# Mutating a nanobody against a Chamaesiphon aspartic protease

The target is a clan AA aspartic protease from an unclassified Chamaesiphon, possibly a single domain of it. Every structure and binding change here is a computational prediction, not a measurement.

Target sequence: MTMFGRVNRSREAILKLVILGDENLKVAVDAVIDTGFNGDLILPLETISELGLKIQGYQKAILGDGTISQFQVYAATVIWDGARKLVEVNAATSGALIGMGLLEGYKLEVDSIPDGVVTIGVLEL

Starting nanobody: QVQLVESGGGLVQVGGSLRLSCVVSGSVFDFQLIGWYRQAPGKRREMVADIYGDGGADYAGSVKGRFTISRDNAKKTSYLQMNNVKPEDTGVYYCRLFAFDDYWGQGTQVTVSS

A model of the two together, with the target as the first chain:
């Protein structure tokens, strides 16, 4: 199965990602594909709150200035390649990002022009 | 262009059965999630059933056990089997495809008569 997205006017590869909430709630977000992010998914805190996502745990990270910060990790179910998939969610003040964790096993193709096609398909080896 | 066309609506007696179809046409190939929604006059459009690409399904509580959603990926078609219909099932039924954009059909009327 192949997932499709678009390059927006800000030169970002966008995929519309459906996220499941409580009581059959389904929210679609425009997520930027970010191959520099090695996790699954980043969501804005507002989106996490609206969906009622549950805290899964905490992580520690060393920031750019060398300080250690602790941040909450959430879990969410998303629709990925036509199936429900439980993923790890990191909160940020940025928009939604799709990382290399979700892309594992997939080939990403990007026509890097405005309105260019983004294609994500199962990697055939 | 992606198009969704519902069919199979009509008049049905209370306790009867009706099968709706939604045919998807166009160049879109990510048939991941398709939903059926309904709208009664003066009410908001409400979710009835969703079917995922893997065949899993979710139902609104008001239709669970009476309605069955299915899909035929080769025909790019979703079906909504409506059994034991009630007056509150009256409304316009729409199919929705979750793809790069949100796509909706034009709707098919279902009228449950007593």
């Amino acid at each position: 199965m192949t997932m499709f997205g678009r390059v927006n006017r800000s030169r970002e590869a966008i995929l519309k990602l459906v996220i499941l909430g409580d009581e059959n709630l389904k929210v679609a977000v425009d997520a930027v594909i970010d191959t520099g992010f090695n996790g699954d998914l980043i969501l804005p805190l507002e989106t996490i709150s609206e969906l009622g996502l549950k805290i899964q745990g905490y992580q520690k990270a060393i920031l750019g200035d060398g300080t250690i910060s602790q941040f909450q990790v959430y879990a969410a179910t998303v629709i990925w390649d036509g199936a429900r998939k439980l993923v790890e969610v990191n909160a940020a003040t940025s928009g939604a990002l799709i990382g290399m964790g979700l892309l594992e096993g997939y080939k990403l193709e990007v026509d890097s022009i405005p309105d260019g096609v983004v294609t994500i398909g199962v990697l055939e080896l | 262009q992606v198009q969704l066309v519902e069919s199979g609506g009509g008049l049905v007696q209370v306790g009867g059965s009706l099968r709706l179809s939604c045919v998807v046409s166009g160049s879109v190939f990510d048939f991941q999630l398709i939903g059926w929604y309904r709208q009664a006059p003066g009410k908001r459009r409400e979710m009835v059933a969703d079917i995922y690409g893997d065949g899993g399904a979710d139902y609104a509580g008001s239709v669970k056990g009476r309605f069955t959603i299915s899909r035929d990926n080769a025909k790019k078609t979703s079906y909504l089997q409506m059994n034991n219909v009630k007056p509150e099932d009256t409304g316009v039924y729409y199919c929705r495809l979750f793809a790069f954009d949100d796509y909706w059909g034009q709707g098919t009327q279902v009228t449950v008569s007593s």

Numbering is sequential along each chain, without an antibody scheme.

The nanobody starts against the target's strands and adjoining loops. Phe29 and Asp30 of CDR1 and Phe100 of CDR3 surround target Phe4. In CDR2, Asp50 and Asp58 form salt bridges with target Lys26, while Gly53 and Asp54 hydrogen-bond, backbone to backbone, with target Gly82. Each round mutates the baseline, the best design so far, which carries forward unless replaced.

## Round 1: D54N

D54N in CDR2 is computed to be unfavorable. Asp54 bonds to target Gly82 and rests on Ala83. Asparagine keeps the shape without the charge, but the variant has no reliable pose to explain the decline.

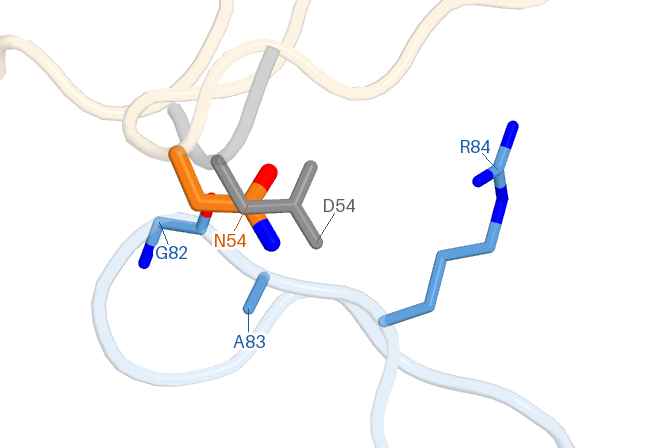
D54N near target Gly82, Ala83 and Arg84, with the old side chain gray, the new one orange and target residues blue. Only one of the repeated predictions is pictured each time, with dashes for its possible hydrogen bonds; some don't hold up in repeat predictions, and the text doesn't count them.

## Round 2: Q32K

Q32K in CDR1 gives a poorer predicted binder. Gln32 lies against target Met1 and Gly82. A positive charge may be unwelcome there, though the variant cannot be placed with confidence.

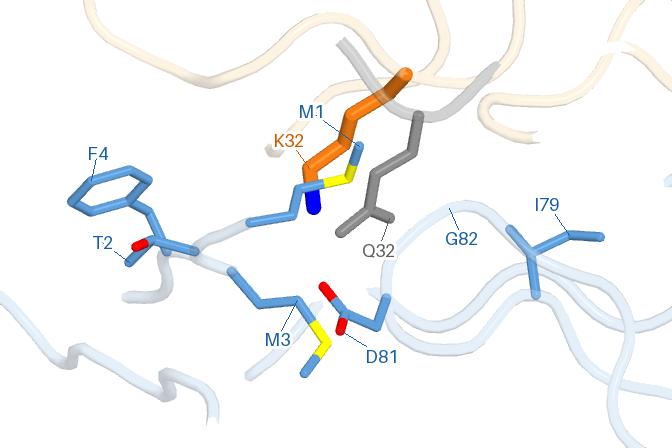
Q32K near target Met1, Asp81 and Gly82.

## Round 3: Y52E, D58F

Together, Y52E and D58F in CDR2 are computed to be strongly unfavorable. Tyr52 hydrogen-bonds to target Lys26 and covers Ile79 and Arg84, while Asp58 pairs with both basic residues. Losing the ring and those salt bridges could be costly, but no dependable pose emerges.

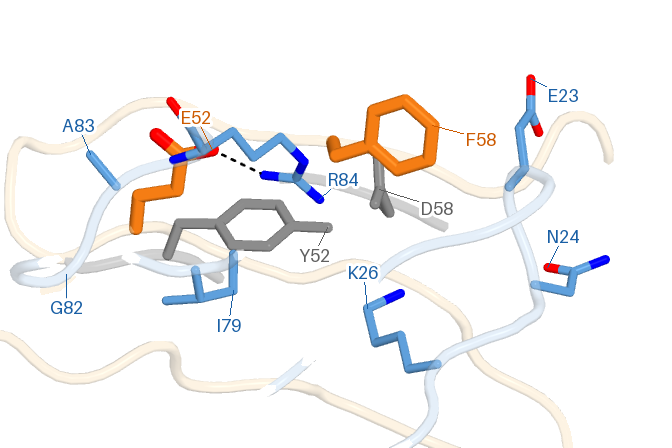
Y52E and D58F near target Lys26, Ile79 and Arg84.

## Round 4: D30F, D58L, F100H

D30F, D58L and F100H make a much poorer predicted binder. Two of the changes border target Phe4, and leucine cannot reproduce Asp58's salt bridges. With the pose uncertain, no single mutation can be blamed.

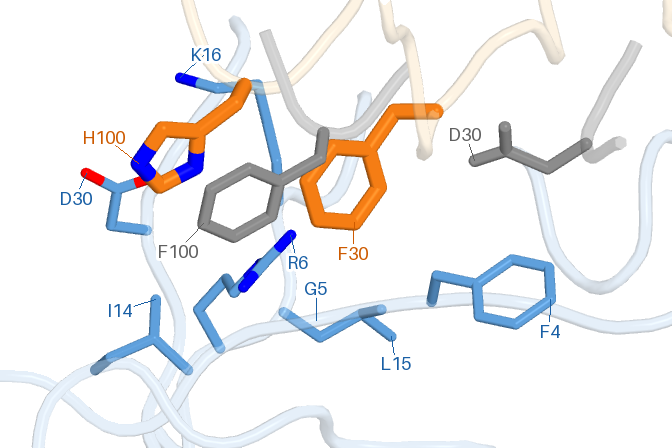
F100H and D30F near target Phe4, Arg6 and Lys16.

## Round 5: F29L, D30G, F100D

F29L, D30G and F100D are computed to be strongly favorable, and become the baseline. Leu29 keeps the contact with target Phe4, which Gly30 only grazes. Asp100 gives up the ring's packing on target Phe4, Gly5 and Arg6, and its backbone bond to Lys16.

Elsewhere, binder Leu33 reaches target Ile79 and binder Asp101 meets target Lys16. Less bulk around Phe4 may let the nanobody settle better, though the mutations' separate shares are unknown.

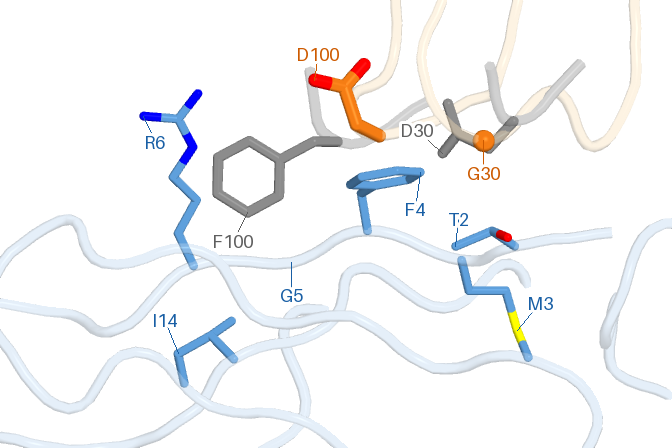
F100D and D30G near target Thr2, Phe4 and Arg6.

## Round 6: R96S, F98Y

With R96S and F98Y in CDR3, the design is a far poorer predicted binder. Serine loses Arg96's hydrogen bond to the backbone of target Lys26, probably being too short. Tyr98 still touches target Lys16 and Val18, but lacks Phe98's contacts with Leu17 and Ala28. A new salt bridge from binder Asp100 to target Lys16 does not rescue it.

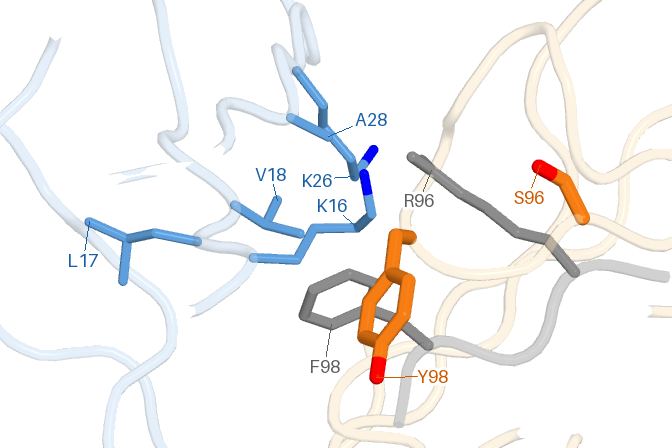
F98Y and R96S near target Lys16, Val18 and Lys26.

## Round 7: G30N, D50S

G30N and D50S are computed to be highly unfavorable. Asn30 gains packing on target Met3 and Phe4 and a bond to the Phe4 backbone, but Ser50 loses the salt bridge to target Lys26. That lost charge pair is a plausible cause, although added bulk at position 30 may also matter.

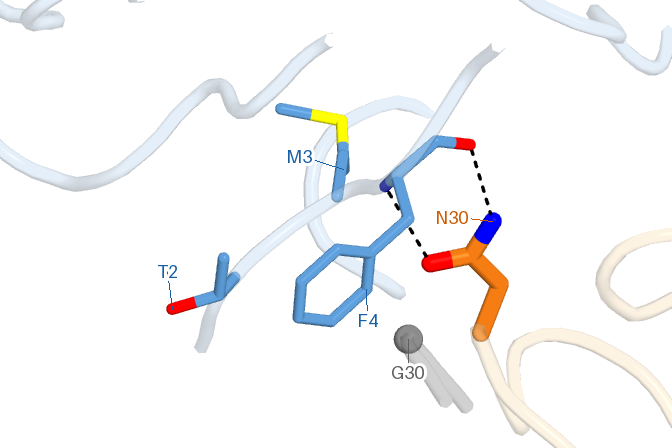
G30N near target Thr2, Met3 and Phe4.

## Round 8: Q32F

Q32F alone yields a much poorer predicted binder. In this baseline, Gln32 hydrogen-bonds to the backbone of target Gly82. The ring spreads over target Met1, Thr2, Met3, Asp81 and Gly82 but cannot make that bond, and binder Leu33 leaves target Ile79. Broader contact appears to be a poor substitute for a well-placed amide.

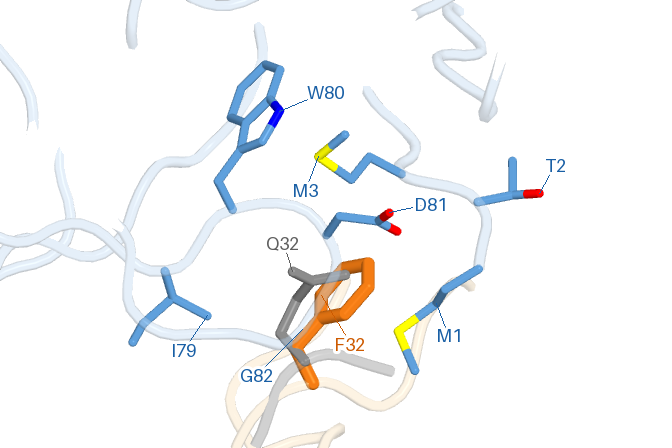
Q32F near target Met1, Met3, Asp81 and Gly82.

## Round 9: F31I

F31I in CDR1 is computed to be favorable and joins the baseline. Both side chains merely brush target Met1, so the benefit is probably indirect. Neighboring Gln32 now packs against target Met3 and Gly82. Framework Tyr37 takes up packing on target Lys26 as binder Asp50 and Tyr52 give it up.

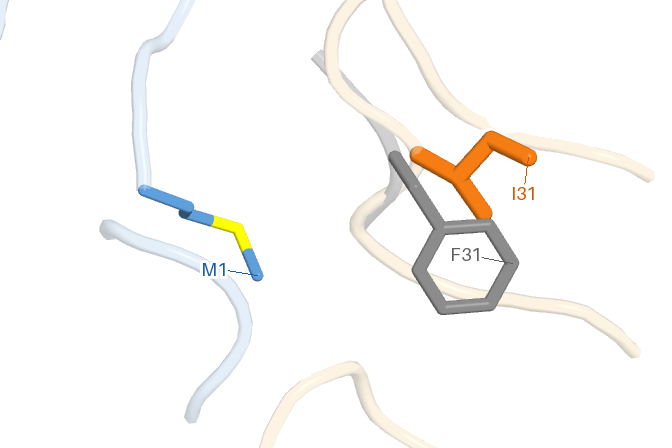
F31I near target Met1.

## Round 10: D54N

On this baseline, D54N is computed to be roughly neutral, and is not kept. Asn54 loses contact with target Ala83 but retains the backbone bond to Gly82, which needs no side-chain charge. The contrast with round 1 suggests that context matters.

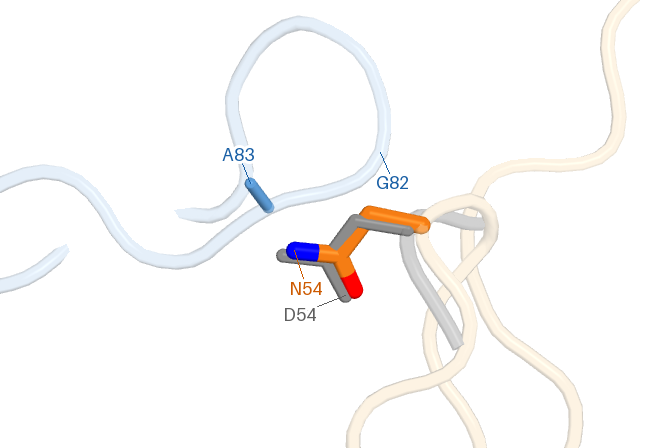
D54N near target Gly82 and Ala83.

## Round 11: D54Y, D58N

D54Y with D58N is a far poorer predicted binder. Tyr54 trades the backbone bond with target Gly82 for a bond to the Met1 backbone and packing on Met1, Asp81 and Gly82. Asn58 loses the salt bridge to target Lys26, and framework contacts with target Asn24, Leu25 and Lys26 fall away. The bulky ring may unseat CDR2, but its effect is not isolated.

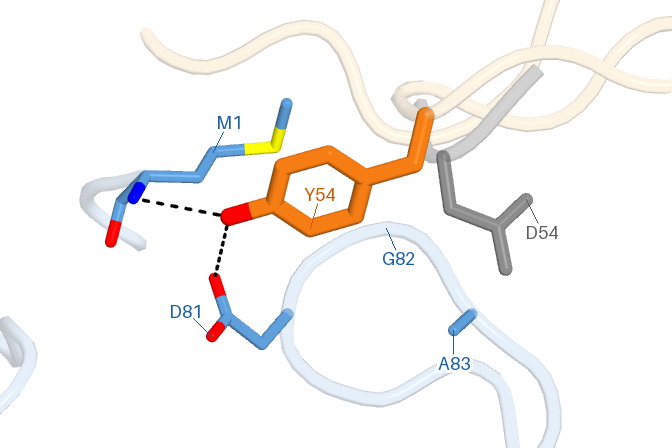
D54Y near target Met1, Asp81 and Gly82.

## Round 12: Y52H, D101K

The pair Y52H and D101K is computed to be very unfavorable. His52 stays on target Ile79 and Arg84 without the hydrogen bond to Lys26. In CDR3, Lys101 replaces a salt bridge to target Lys16 with a like charge, which probably repels. Binder Gln32 also loses several contacts.

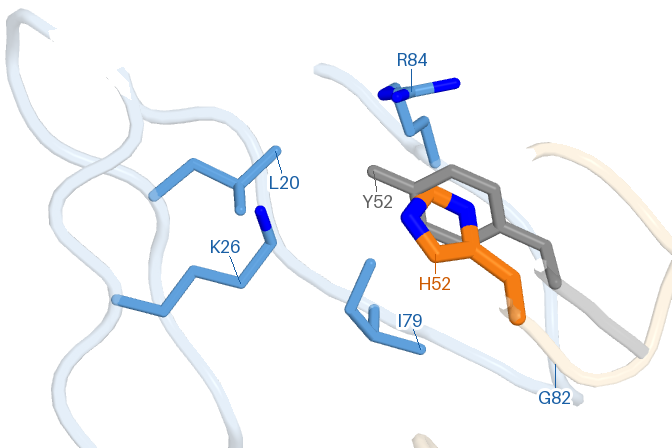
Y52H near target Lys26, Ile79 and Arg84.

## Round 13: Q32I, Y52W, R96W

Q32I, Y52W and R96W produce a poorer predicted binder. All three still pack against the target, but they forfeit hydrogen bonds: position 32 to the backbone of target Asp81 and Gly82, position 52 to Lys26, and position 96 to the Lys26 backbone. The pose shifts and binder Leu29 leaves target Phe4, suggesting that these bonds help position the nanobody.

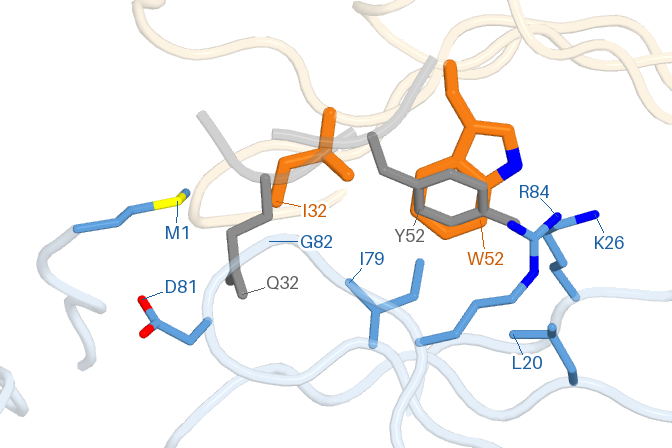
Q32I and Y52W near target Lys26, Ile79, Gly82 and Arg84.

## Round 14: G56D

G56D in CDR2 leaves predicted binding about the same, so the baseline stands. Aspartate adds a salt bridge to target Arg84 where glycine had no lasting contact, while framework Glu46 loses its bond to target Asn24. The gain and loss may cancel.

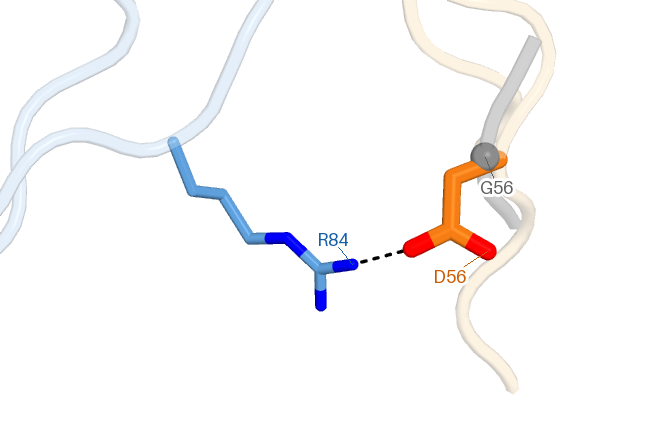
G56D near target Arg84.

## Round 15: Q32W, L33W, D54M

Combining Q32W, L33W and D54M is computed to be strongly unfavorable. The original residues hold target Ile79 and the loop around Gly82. Adjacent tryptophans may crowd this patch, but there is no trustworthy pose to confirm it.

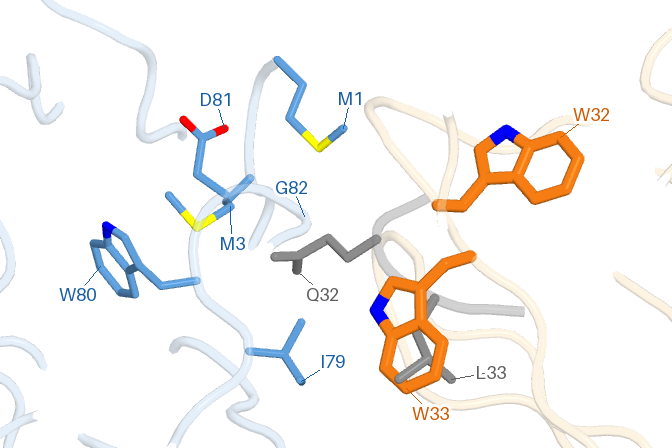
Q32W and L33W laid onto the baseline's pose, near target Ile79, Asp81 and Gly82.

## Round 16: I31V, Y52L, D58T

I31V, Y52L and D58T are computed to be about neutral and are not carried forward. Val31 has no steady contact. Leu52 loses the bond to target Lys26 but covers Ile79, Ala83 and Arg84, and Thr58 exchanges its Lys26 salt bridge for a hydrogen bond to Arg84. Neither Tyr52 nor Asp58 therefore seems indispensable, perhaps because these replacements supply contacts of their own.

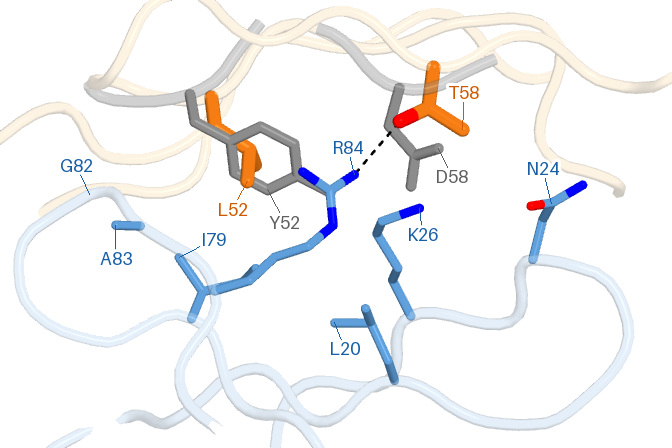
Y52L and D58T near target Lys26, Ile79, Ala83 and Arg84.

## Round 17: L29D, G30N, I31F

L29D, G30N and I31F in CDR1 leave a poorer predicted binder. Asp29 hardly reaches target Phe4, whose ring presumably prefers leucine, and Asn30 and Phe31 make only glancing contacts. The pose moves, taking binder Gln32 from the backbone of target Asp81 and Gly82 to that of Lys16 and Val18.

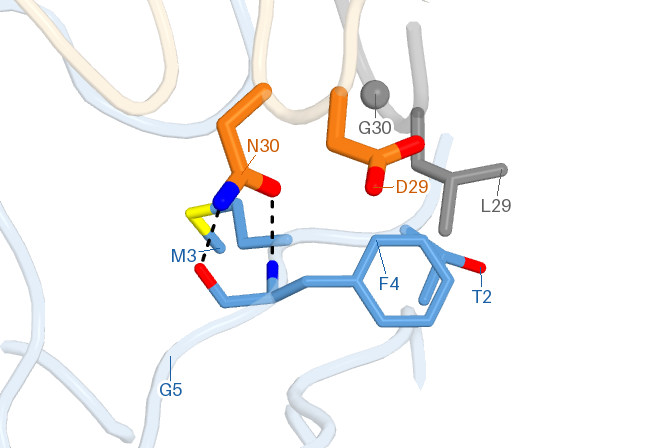
G30N and L29D near target Met3 and Phe4.

## Round 18: D54N, A57L

D54N with A57L in CDR2 is computed to be favorable and becomes the baseline. Asn54 keeps the backbone bond to target Gly82, and Leu57, like alanine, only skims target Arg84. Since D54N alone is neutral on the same baseline, the gain points to A57L, by itself or with Asn54. The contacts do not explain it.

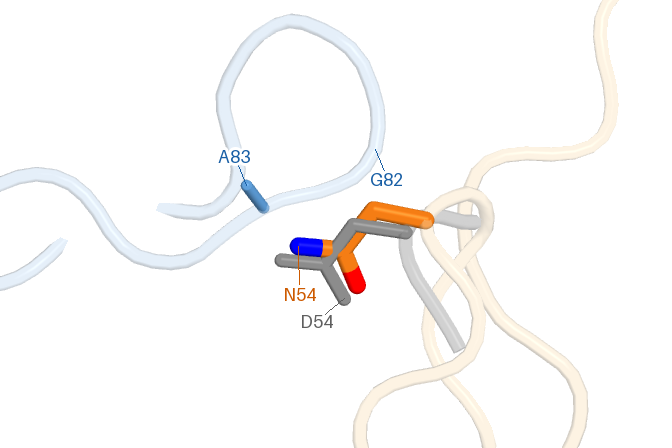
D54N near target Gly82 and Ala83.

## The resulting design

The best design carries F29L, D30G, F31I, D54N, A57L and F100D. It is a far better predicted binder than the start, with a confidently modelled interface.

Final sequence: QVQLVESGGGLVQVGGSLRLSCVVSGSVLGIQLIGWYRQAPGKRREMVADIYGNGGLDYAGSVKGRFTISRDNAKKTSYLQMNNVKPEDTGVYYCRLFADDDYWGQGTQVTVSS

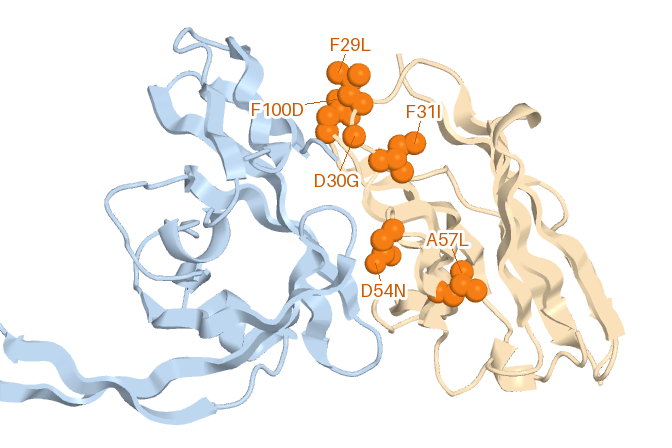
The final complex, with the target pale blue, the binder pale orange and side chains that differ from the start as orange spheres.

## What this target wants

The predictions favor acidic partners for the target's basic residues: binder Asp50 at Lys26, Asp101 at Lys16, and Asp58 between Lys26 and Arg84. Threonine at 58 is tolerated alongside Leu52, and an extra acid at 56 brings no net gain.

They also favor hydrogen bonds to the target's backbone. Binder Gln32 engages target Asp81 and Gly82, the backbones of binder Gly53 and Asn54 meet Gly82, and binder Arg96 and framework Met47 reach target Lys26 and Asn24, respectively.

Nonpolar packing comes from binder Leu29 on target Phe4, and from binder Leu33, Tyr52 and Phe98 around target Ile79, with Phe98 also covering Val18. Gly30, Ile31, Leu57 and Asp100 belong to the preferred design despite little direct contact.

The clearest thing to avoid is replacing Gln32 with a ring or a positive charge. Evidence from combined mutations also argues against bulky residues at 33 and 54, losing the acid at 50, shortening Arg96 and reversing the charge at 101.